Target, the antibiotic biosynthesis monooxygenase from Cupriavidus sp. SK-4 (possibly one domain of it): MGVNAMPGSGTVIMTTDLRIKENEEQAAIGILDALAASSRAEQGCVSYCYYRAKGDKATYFLLEKWEDKAAFARHRESAHLRSGLDALAALWELPPAFKAWIEA
Starting binder, a nanobody and the first template: EVQLVESGGGLVQAGGSLRLSCVASGIDYGLFFMAWYRQPPGNERDWVATIVNRNRNPADSVKGRFTVSRDNAKNTLYLQMNSLEPEDTATYYCWDLLYDIWGQGTLVTVSS

The predicted pose of the binder on its target:
Amino acid sequence: MGVNAMPGSGTVIMTTDLRIKENEEQAAIGILDALAASSRAEQGCVSYCYYRAKGDKATYFLLEKWEDKAAFARHRESAHLRSGLDALAALWELPPAFKAWIEA
Amino acid sequence: EVQLVESGGGLVQAGGSLRLSCVASGIDYGLFFMAWYRQPPGNERDWVATIVNRNRNPADSVKGRFTVSRDNAKNTLYLQMNSLEPEDTATYYCWDLLYDIWGQGTLVTVSS
């Protein structure tokens, strides 16, 4: 978010629910770590984090914030996102579930 | 504006085959992450198959019978459905992850 941008104006907030096949969790974590690192380095990435459900090694939750729609569009077209999704597709139990949010 | 339009559904006898098409318009970077879902009558929408770049991942219930593919020159996603069973009766939808859009669906009815 730029210094002069209004809070919440144009900001993209996305969450992803991800469930990984049994015994593929460490491979998925490796891919997610690399994807998060590359995504955080993009211009306009406000934050990019993921979490594992407590007590459930197969269930993950991603939370990403982008300063505007243009930043998110560049992310969607990035080589690292495509590579990360390509690699994760072999490991997930179900396709990820995505949701967009706005600040309350 | 990105739009997805499914076609190729119809009535088919058990054991038969159909090929569904999903034509995309307004996509600037080609079909990268696409999936087929289906909604049987009176039931929830179920995942059928996903294609991400070159990786094809069918659901277990259709593995070996259904094949997802795409032709980026035509901006078209395909679902080849073989050895159809009455349980495959559903409305089939295509979905693009990166644009988070759905088509309107095409009905497949498999008679015994």
């Amino acid at each position: 978010m730029g210094v002069n941008a209004m809070p919440g104006s144009g900001t993209v907030i996305m969450t992803t629910d991800l469930r990984i096949k049994e015994n593929e969790e460490q491979a998925a974590i490796g891919i997610l770590d690399a994807l998060a690192a590359s995504s955080r380095a993009e211009q306009g990435c406000v934050s990019y984090c993921y979490y594992r459900a407590k007590g459930d090694k197969a269930t993950y939750f991603l939370l990403e914030k982008w300063e505007d729609k243009a930043a998110f569009a560049r992310h969607r077209e990035s080589a690292h996102l495509r590579s990360g999704l390509d690699a994760l597709a072999a490991l997930w139990e179900l396709p990820p579930a995505f949701k967009a949010w706005i600040e309350a | 504006e990105v739009q997805l339009v499914e076609s190729g559904g119809g009535l088919v006898q058990a054991g038969g085959s159909l090929r569904l098409s999903c034509v995309a318009s307004g996509i600037d970077y080609g079909l990268f992450f696409m999936a087929w879902y289906r909604q049987p009558p009176g039931n929830e929408r179920d995942w059928v198959a996903t294609i991400v770049n070159r990786n094809r991942n069918p659901a277990d219930s259709v593995k070996g019978r259904f094949t997802v593919s795409r032709d980026n020159a035509k901006n078209t996603l395909y679902l080849q459905m073989n050895s159809l069973e009455p349980e495959d009766t559903a409305t089939y939808y295509c979905w693009d992850l990166l644009y988070d859009i759905w088509g309107q669906g095409t009905l497949v009815t498999v008679s015994s």

No laboratory measurements were used: the structures and the effects on binding are all computational predictions, and residues are numbered sequentially along each chain shown.

What happens when two neighbouring leucines in the binder's CDR3, the third variable loop, both become large aromatics? The mutant carries the swaps L97Y and L98W.

Prediction: neutral, with the mutant scoring about level with the template, which stays as it is. In the template, L97 lies against the target's F98, while L98 makes a hydrogen bond through its own backbone to the target's R76. Y97 keeps the F98 contact. W98 keeps the backbone bond and adds side-chain contact with R76. The extra aromatic surface probably duplicates what the leucines already supply.

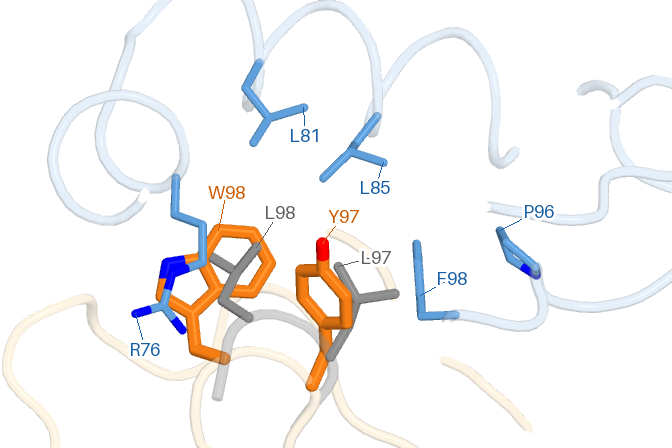
Close-up of the binder swaps L97Y and L98W near target residues R76, L85 and F98, with old side chains gray, new ones orange and the target's residues blue. The close-ups each come from a single predicted structure, whose polar contacts are dashed; the description keeps to bonds found in a majority of the models.

Now move to CDR1, the first variable loop. F33Y adds a single hydroxyl group to an aromatic ring. Does the target notice?

Prediction: hardly, as the mutant ranks about the same and the template is kept. F33 rests against the target's L85 and W92; Y33 stays on L85 but trades W92 for R82. The ring survives the swap, and that is probably why so little changes.

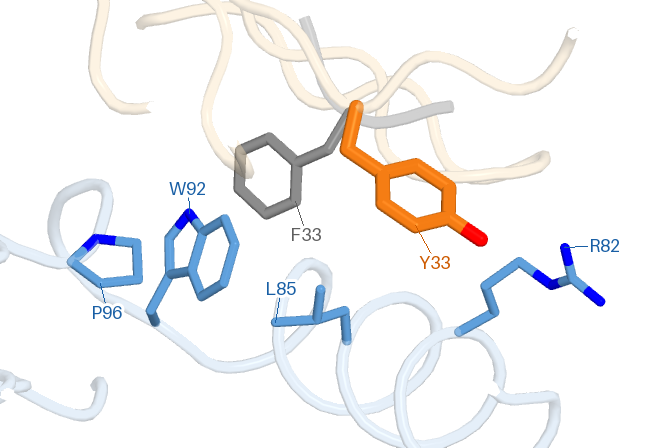
Close-up of the binder swap F33Y with target residues R82, L85 and W92.

Consider one swap in each of two loops: Y29W in CDR1 enlarges an aromatic, and N55D in CDR2 turns a neutral side chain into a negative one. How does the pair fare?

Prediction: deleterious, so the template stands. Before the change, Y29 only grazes the target's E77 and R82, and N55 sits at the edge of contact with D86. The mutant has no reliably modelled placement, so its new contacts can't be read. One plausible cause is repulsion between D55 and the target's D86, both negative, but the swaps are tested together and neither can be singled out.

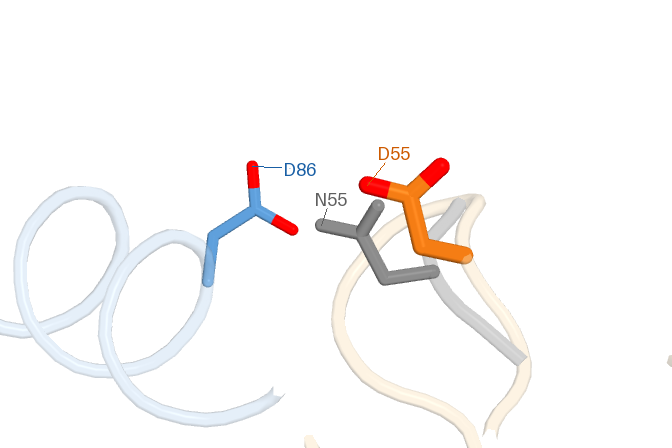
Close-up of the binder swap N55D, laid onto the template's pose, beside target residue D86.

Next, a pair that exchanges characters: F33N puts a small polar side chain in CDR1, and N57Y puts a large aromatic in CDR2. Is that a fair trade?

Prediction: no, the mutant underperforms the template in silico and is dropped. F33 had covered L85 and W92 on the target, while the side chain of N57 had a hydrogen bond to the backbone of the target's A89. Neither new residue is placed with confidence. Asparagine offers far less greasy surface than phenylalanine, which may be part of the loss, though the share due to N57Y is unknown.

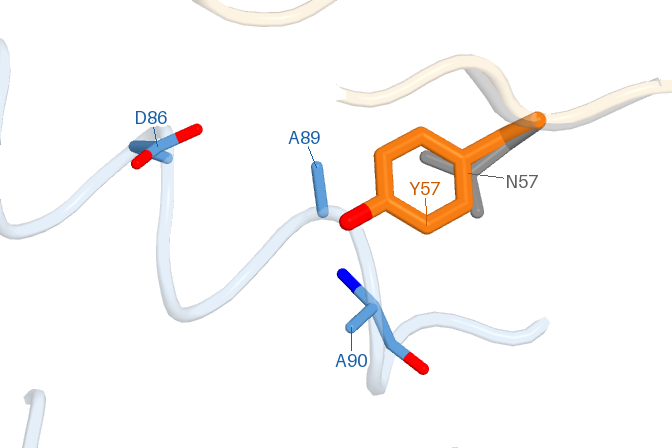
Close-up of the binder swap N57Y, laid onto the template's pose, near target residues D86, A89 and A90.

What does the hydroxyl of Y29 contribute? Y29F, in CDR1, removes it and leaves the ring.

Prediction: apparently little, since the mutant scores level with the template, which does not change. F29 rests more firmly on the target's E77 and R82, which Y29 only brushed. Elsewhere F32 gains D86, F33 gains P96 and L98 gains side-chain contact with R76. These additions don't lift the ranking, and the contacts don't explain why.

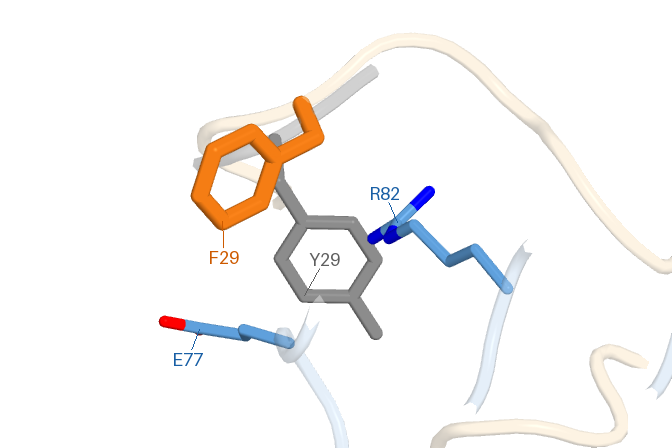
Close-up of the binder swap Y29F with target residues E77 and R82.

Suppose the same CDR1 position takes a rigid proline, Y29P, while CDR3 takes a long positive charge, L97K. Can the interface absorb both?

Prediction: it ranks worse, and the template remains. Y29 had made only marginal contact with E77 and R82, whereas L97 had lain against the target's F98. The model gives no dependable placement for P29 or K97. A charged lysine is a poor match for a greasy phenylalanine, a likely contributor, but the proline could matter as much.

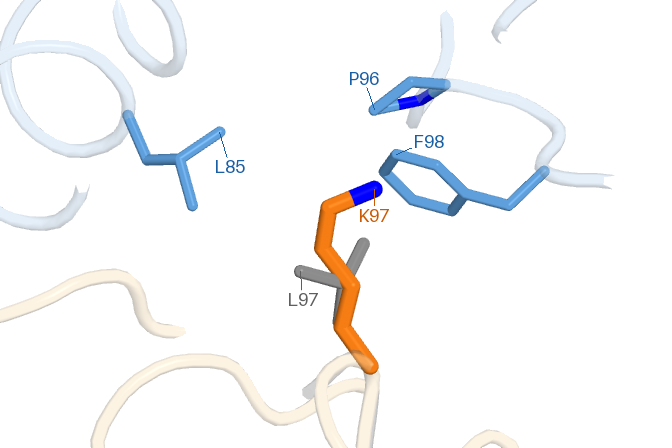
Close-up of the binder swap L97K, laid onto the template's pose, near target residues L85, P96 and F98.

Is there room for bulk in the middle of CDR2? This mutant combines V52Y there with Y29W in CDR1.

Prediction: the mutant scores below the template, which carries on unchanged. V52 is a compact side chain touching four target residues: L85, D86, A89 and W92. Y29 is the peripheral one, skimming E77 and R82. Without a trustworthy pose for the mutant, a clash can't be confirmed, but tyrosine may simply be too large for the space valine fills. The two swaps remain entangled.

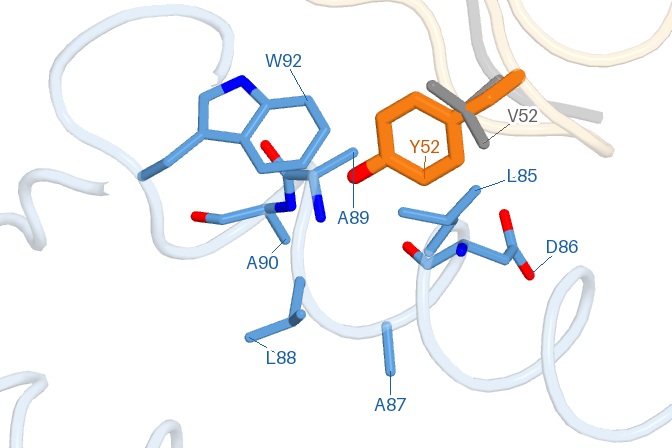
Close-up of the binder swap V52Y, laid onto the template's pose, with target residues L85, D86, A89 and W92.

What if position 52 takes a long, positively charged side chain instead? V52R comes with T50N, also in CDR2.

Prediction: deleterious again, and the template is retained. V52 gives up the same compact contacts with L85, D86, A89 and W92, and T50 had only light contact with W92 and P95. The new side chains can't be placed reliably. D86 might have welcomed a positive charge, yet any such benefit doesn't show in the ranking. Arginine's size and charge probably suit the greasy neighbours badly, with T50N's part unresolved.

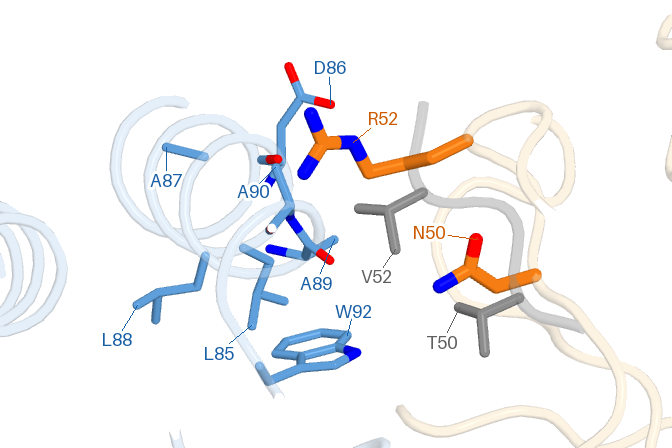
Close-up of the binder swaps V52R and T50N, laid onto the template's pose, with target residues L85, D86, A89 and W92.

Return to L97 in CDR3. L97G deletes the side chain altogether. What becomes of the loop?

Prediction: strongly beneficial. The mutant ranks far better and becomes the new template. G97 now only skims F98, where L97 had rested on it, while F33 gains P96 and L98 gains side-chain contact with R76. Glycine is small and flexible, so the likely gain is a loop that settles more easily, letting its neighbours do the work.

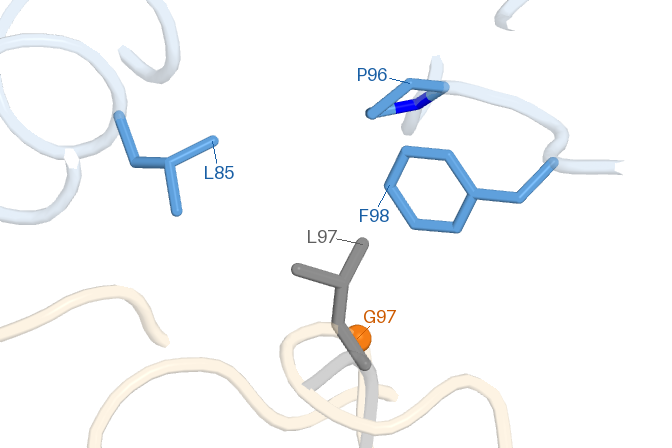
Close-up of the binder swap L97G near target residues L85, P96 and F98.

With G97 in place, look at F32 in CDR1. F32D replaces an aromatic ring with a short negative side chain. Might the target's R82 reward the charge?

Prediction: strongly deleterious; the mutant falls far below the template, which is kept. F32 had covered both R82 and L85, and D32 has no confidently modelled position. An attraction to R82 is conceivable, but aspartate can't replace the ring's broad greasy surface, which probably matters more.

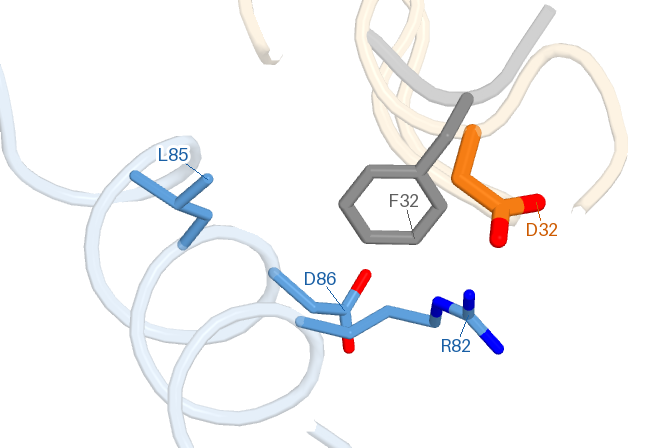
Close-up of the binder swap F32D with target residues R82, L85 and D86.

Y29F now returns in the new template, joined by D100N, which neutralises a negative charge in CDR3. Does the pair help?

Prediction: beneficial. This mutant outperforms the template in silico and takes its place. F29 grazes R82, having lost Y29's slight touch on E77, and N100 stays against F98 just as D100 did. Dropping a charge beside a greasy residue may help. Y29F alone was neutral in the earlier template, which hints at D100N, but D100N is never tested by itself.

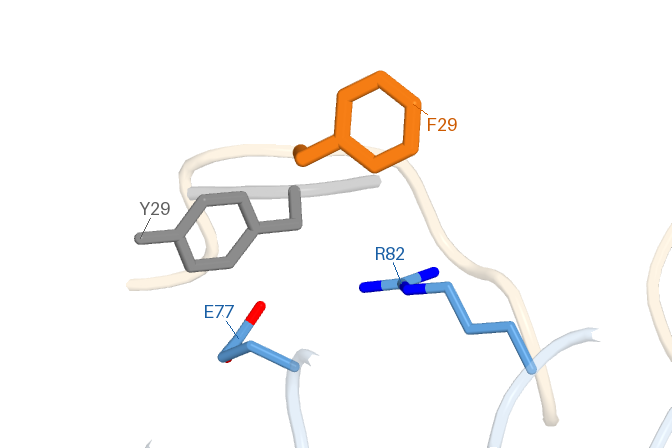
Close-up of the binder swap Y29F with target residues E77 and R82.

At F32, would keeping the ring and adding a hydroxyl be safer? The swap is F32Y.

Prediction: it ranks worse, and the template holds. Y32 still rests on R82 and its side chain gains a hydrogen bond to R82's backbone, but the contact with L85 disappears. The new bond evidently doesn't compensate in the ranking, perhaps because the polar hydroxyl suits this greasy spot less well.

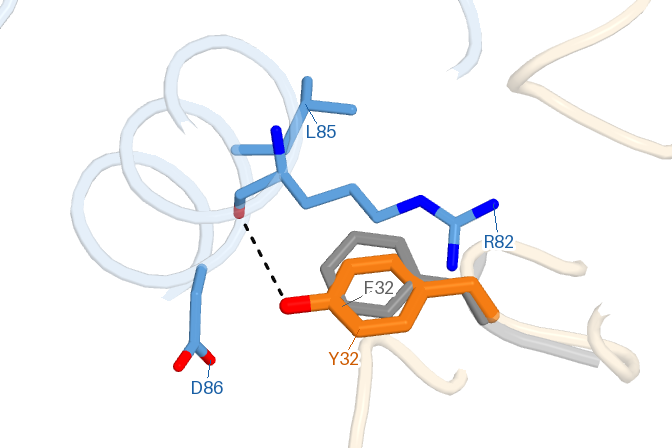
Close-up of the binder swap F32Y with target residues R82, L85 and D86.

Y99 in CDR3 lies near the positively charged R76 of the target. Y99D offers that arginine an opposite charge. Is this an improvement?

Prediction: no, the mutant scores below the template, which is unchanged. D99 does form a salt bridge with R76, where Y99 had lain against it, but L98 loses its own contact with R76. A charge pair seems a poor substitute for the broad surface of the two original side chains.

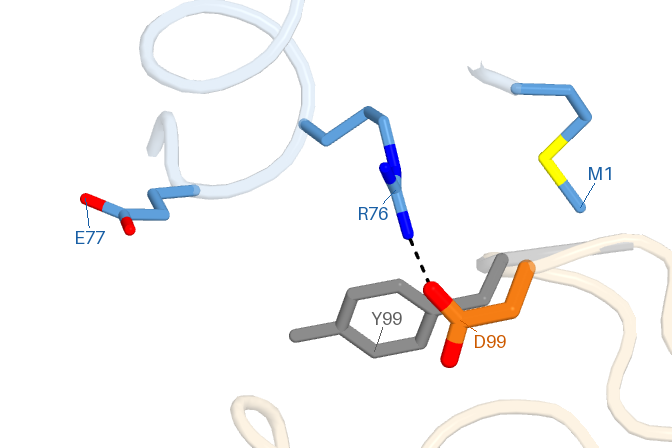
Close-up of the binder swap Y99D near target residues R76 and E77.

Position 29 now holds phenylalanine. F29W makes the ring system larger; does more surface mean more binding?

Prediction: neutral, with no clear change in rank, so F29 stays. W29 rests on E77 and R82, where F29 only skimmed R82. The position probably lies too near the rim for added contact to count for much.

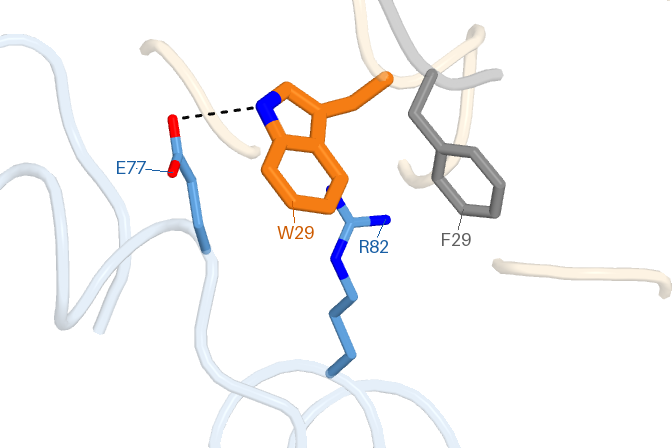
Close-up of the binder swap F29W with target residues E77 and R82.

Can a greasy side chain without a ring serve at position 33? F33L in CDR1 is paired with Y99F in CDR3.

Prediction: strongly deleterious, and the template survives. F33 had touched L85, W92, P96 and F98; L33 keeps only W92. F99 still lies against R76, as Y99 did. The lost contacts point towards F33L, leucine being smaller and lacking the flat ring, although the pair can't be formally separated.

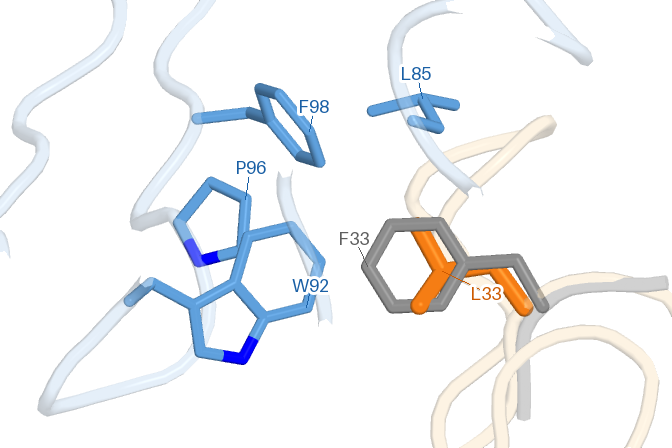
Close-up of the binder swap F33L with target residues L85, W92, P96 and F98.

One more swap at the same place, this time alone: F33P. What does a rigid, compact residue do here?

Prediction: it ranks far worse, so the template stays. All four contacts of F33, with L85, W92, P96 and F98, are in doubt because P33 can't be placed with confidence. Proline lacks the aromatic surface and also stiffens the backbone, and either could account for the fall.

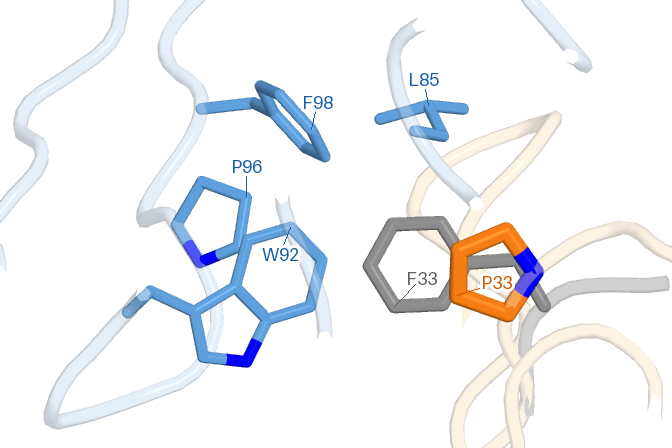
Close-up of the binder swap F33P, laid onto the template's pose, with target residues L85, W92, P96 and F98.

The last template is therefore the overall best, carrying L97G, Y29F and D100N, and it is predicted to rank far above the starting design: EVQLVESGGGLVQAGGSLRLSCVASGIDFGLFFMAWYRQPPGNERDWVATIVNRNRNPADSVKGRFTVSRDNAKNTLYLQMNSLEPEDTATYYCWDGLYNIWGQGTLVTVSS

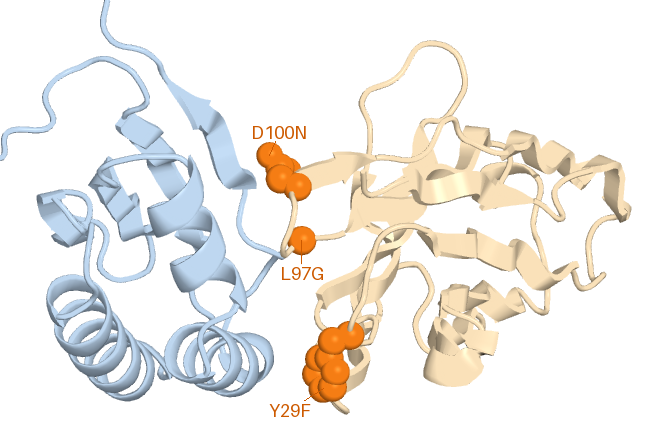
The whole final complex, with the target pale blue, the binder pale orange and the side chains that differ from the start shown as orange spheres.

What, then, does this target want from a binder? The predictions favor an aromatic core in CDR1. F33 sits among the target's L85, W92, P96 and F98; tyrosine is tolerated there, while proline fails alone and asparagine and leucine fail in pairs. F32, over R82 and L85, is more demanding: even tyrosine ranks worse, and aspartate much worse. Position 29 is more forgiving of aromatics, at least when they are swapped alone.

In CDR2, the predictions favor a small greasy residue at 52, against A89 and W92, since tyrosine and arginine both appear in losing pairs. N53 and N55 hydrogen-bond to D86 in the final model, and an added negative charge at 55 is best avoided, though that too was tested only in a pair.

In CDR3, glycine at 97 is the clearest gain. Around it, L98 and Y99 cover R76, where surface contact is favored over a lone negative charge, and W95 and N100 rest on F98. W47, in the framework, covers L94 and P95; like N53 and W95, it was never varied, so its importance is inferred from contacts alone. The broader lesson is that a new hydrogen bond or salt bridge is not automatically a gain: here, each one that costs greasy contact ranks worse.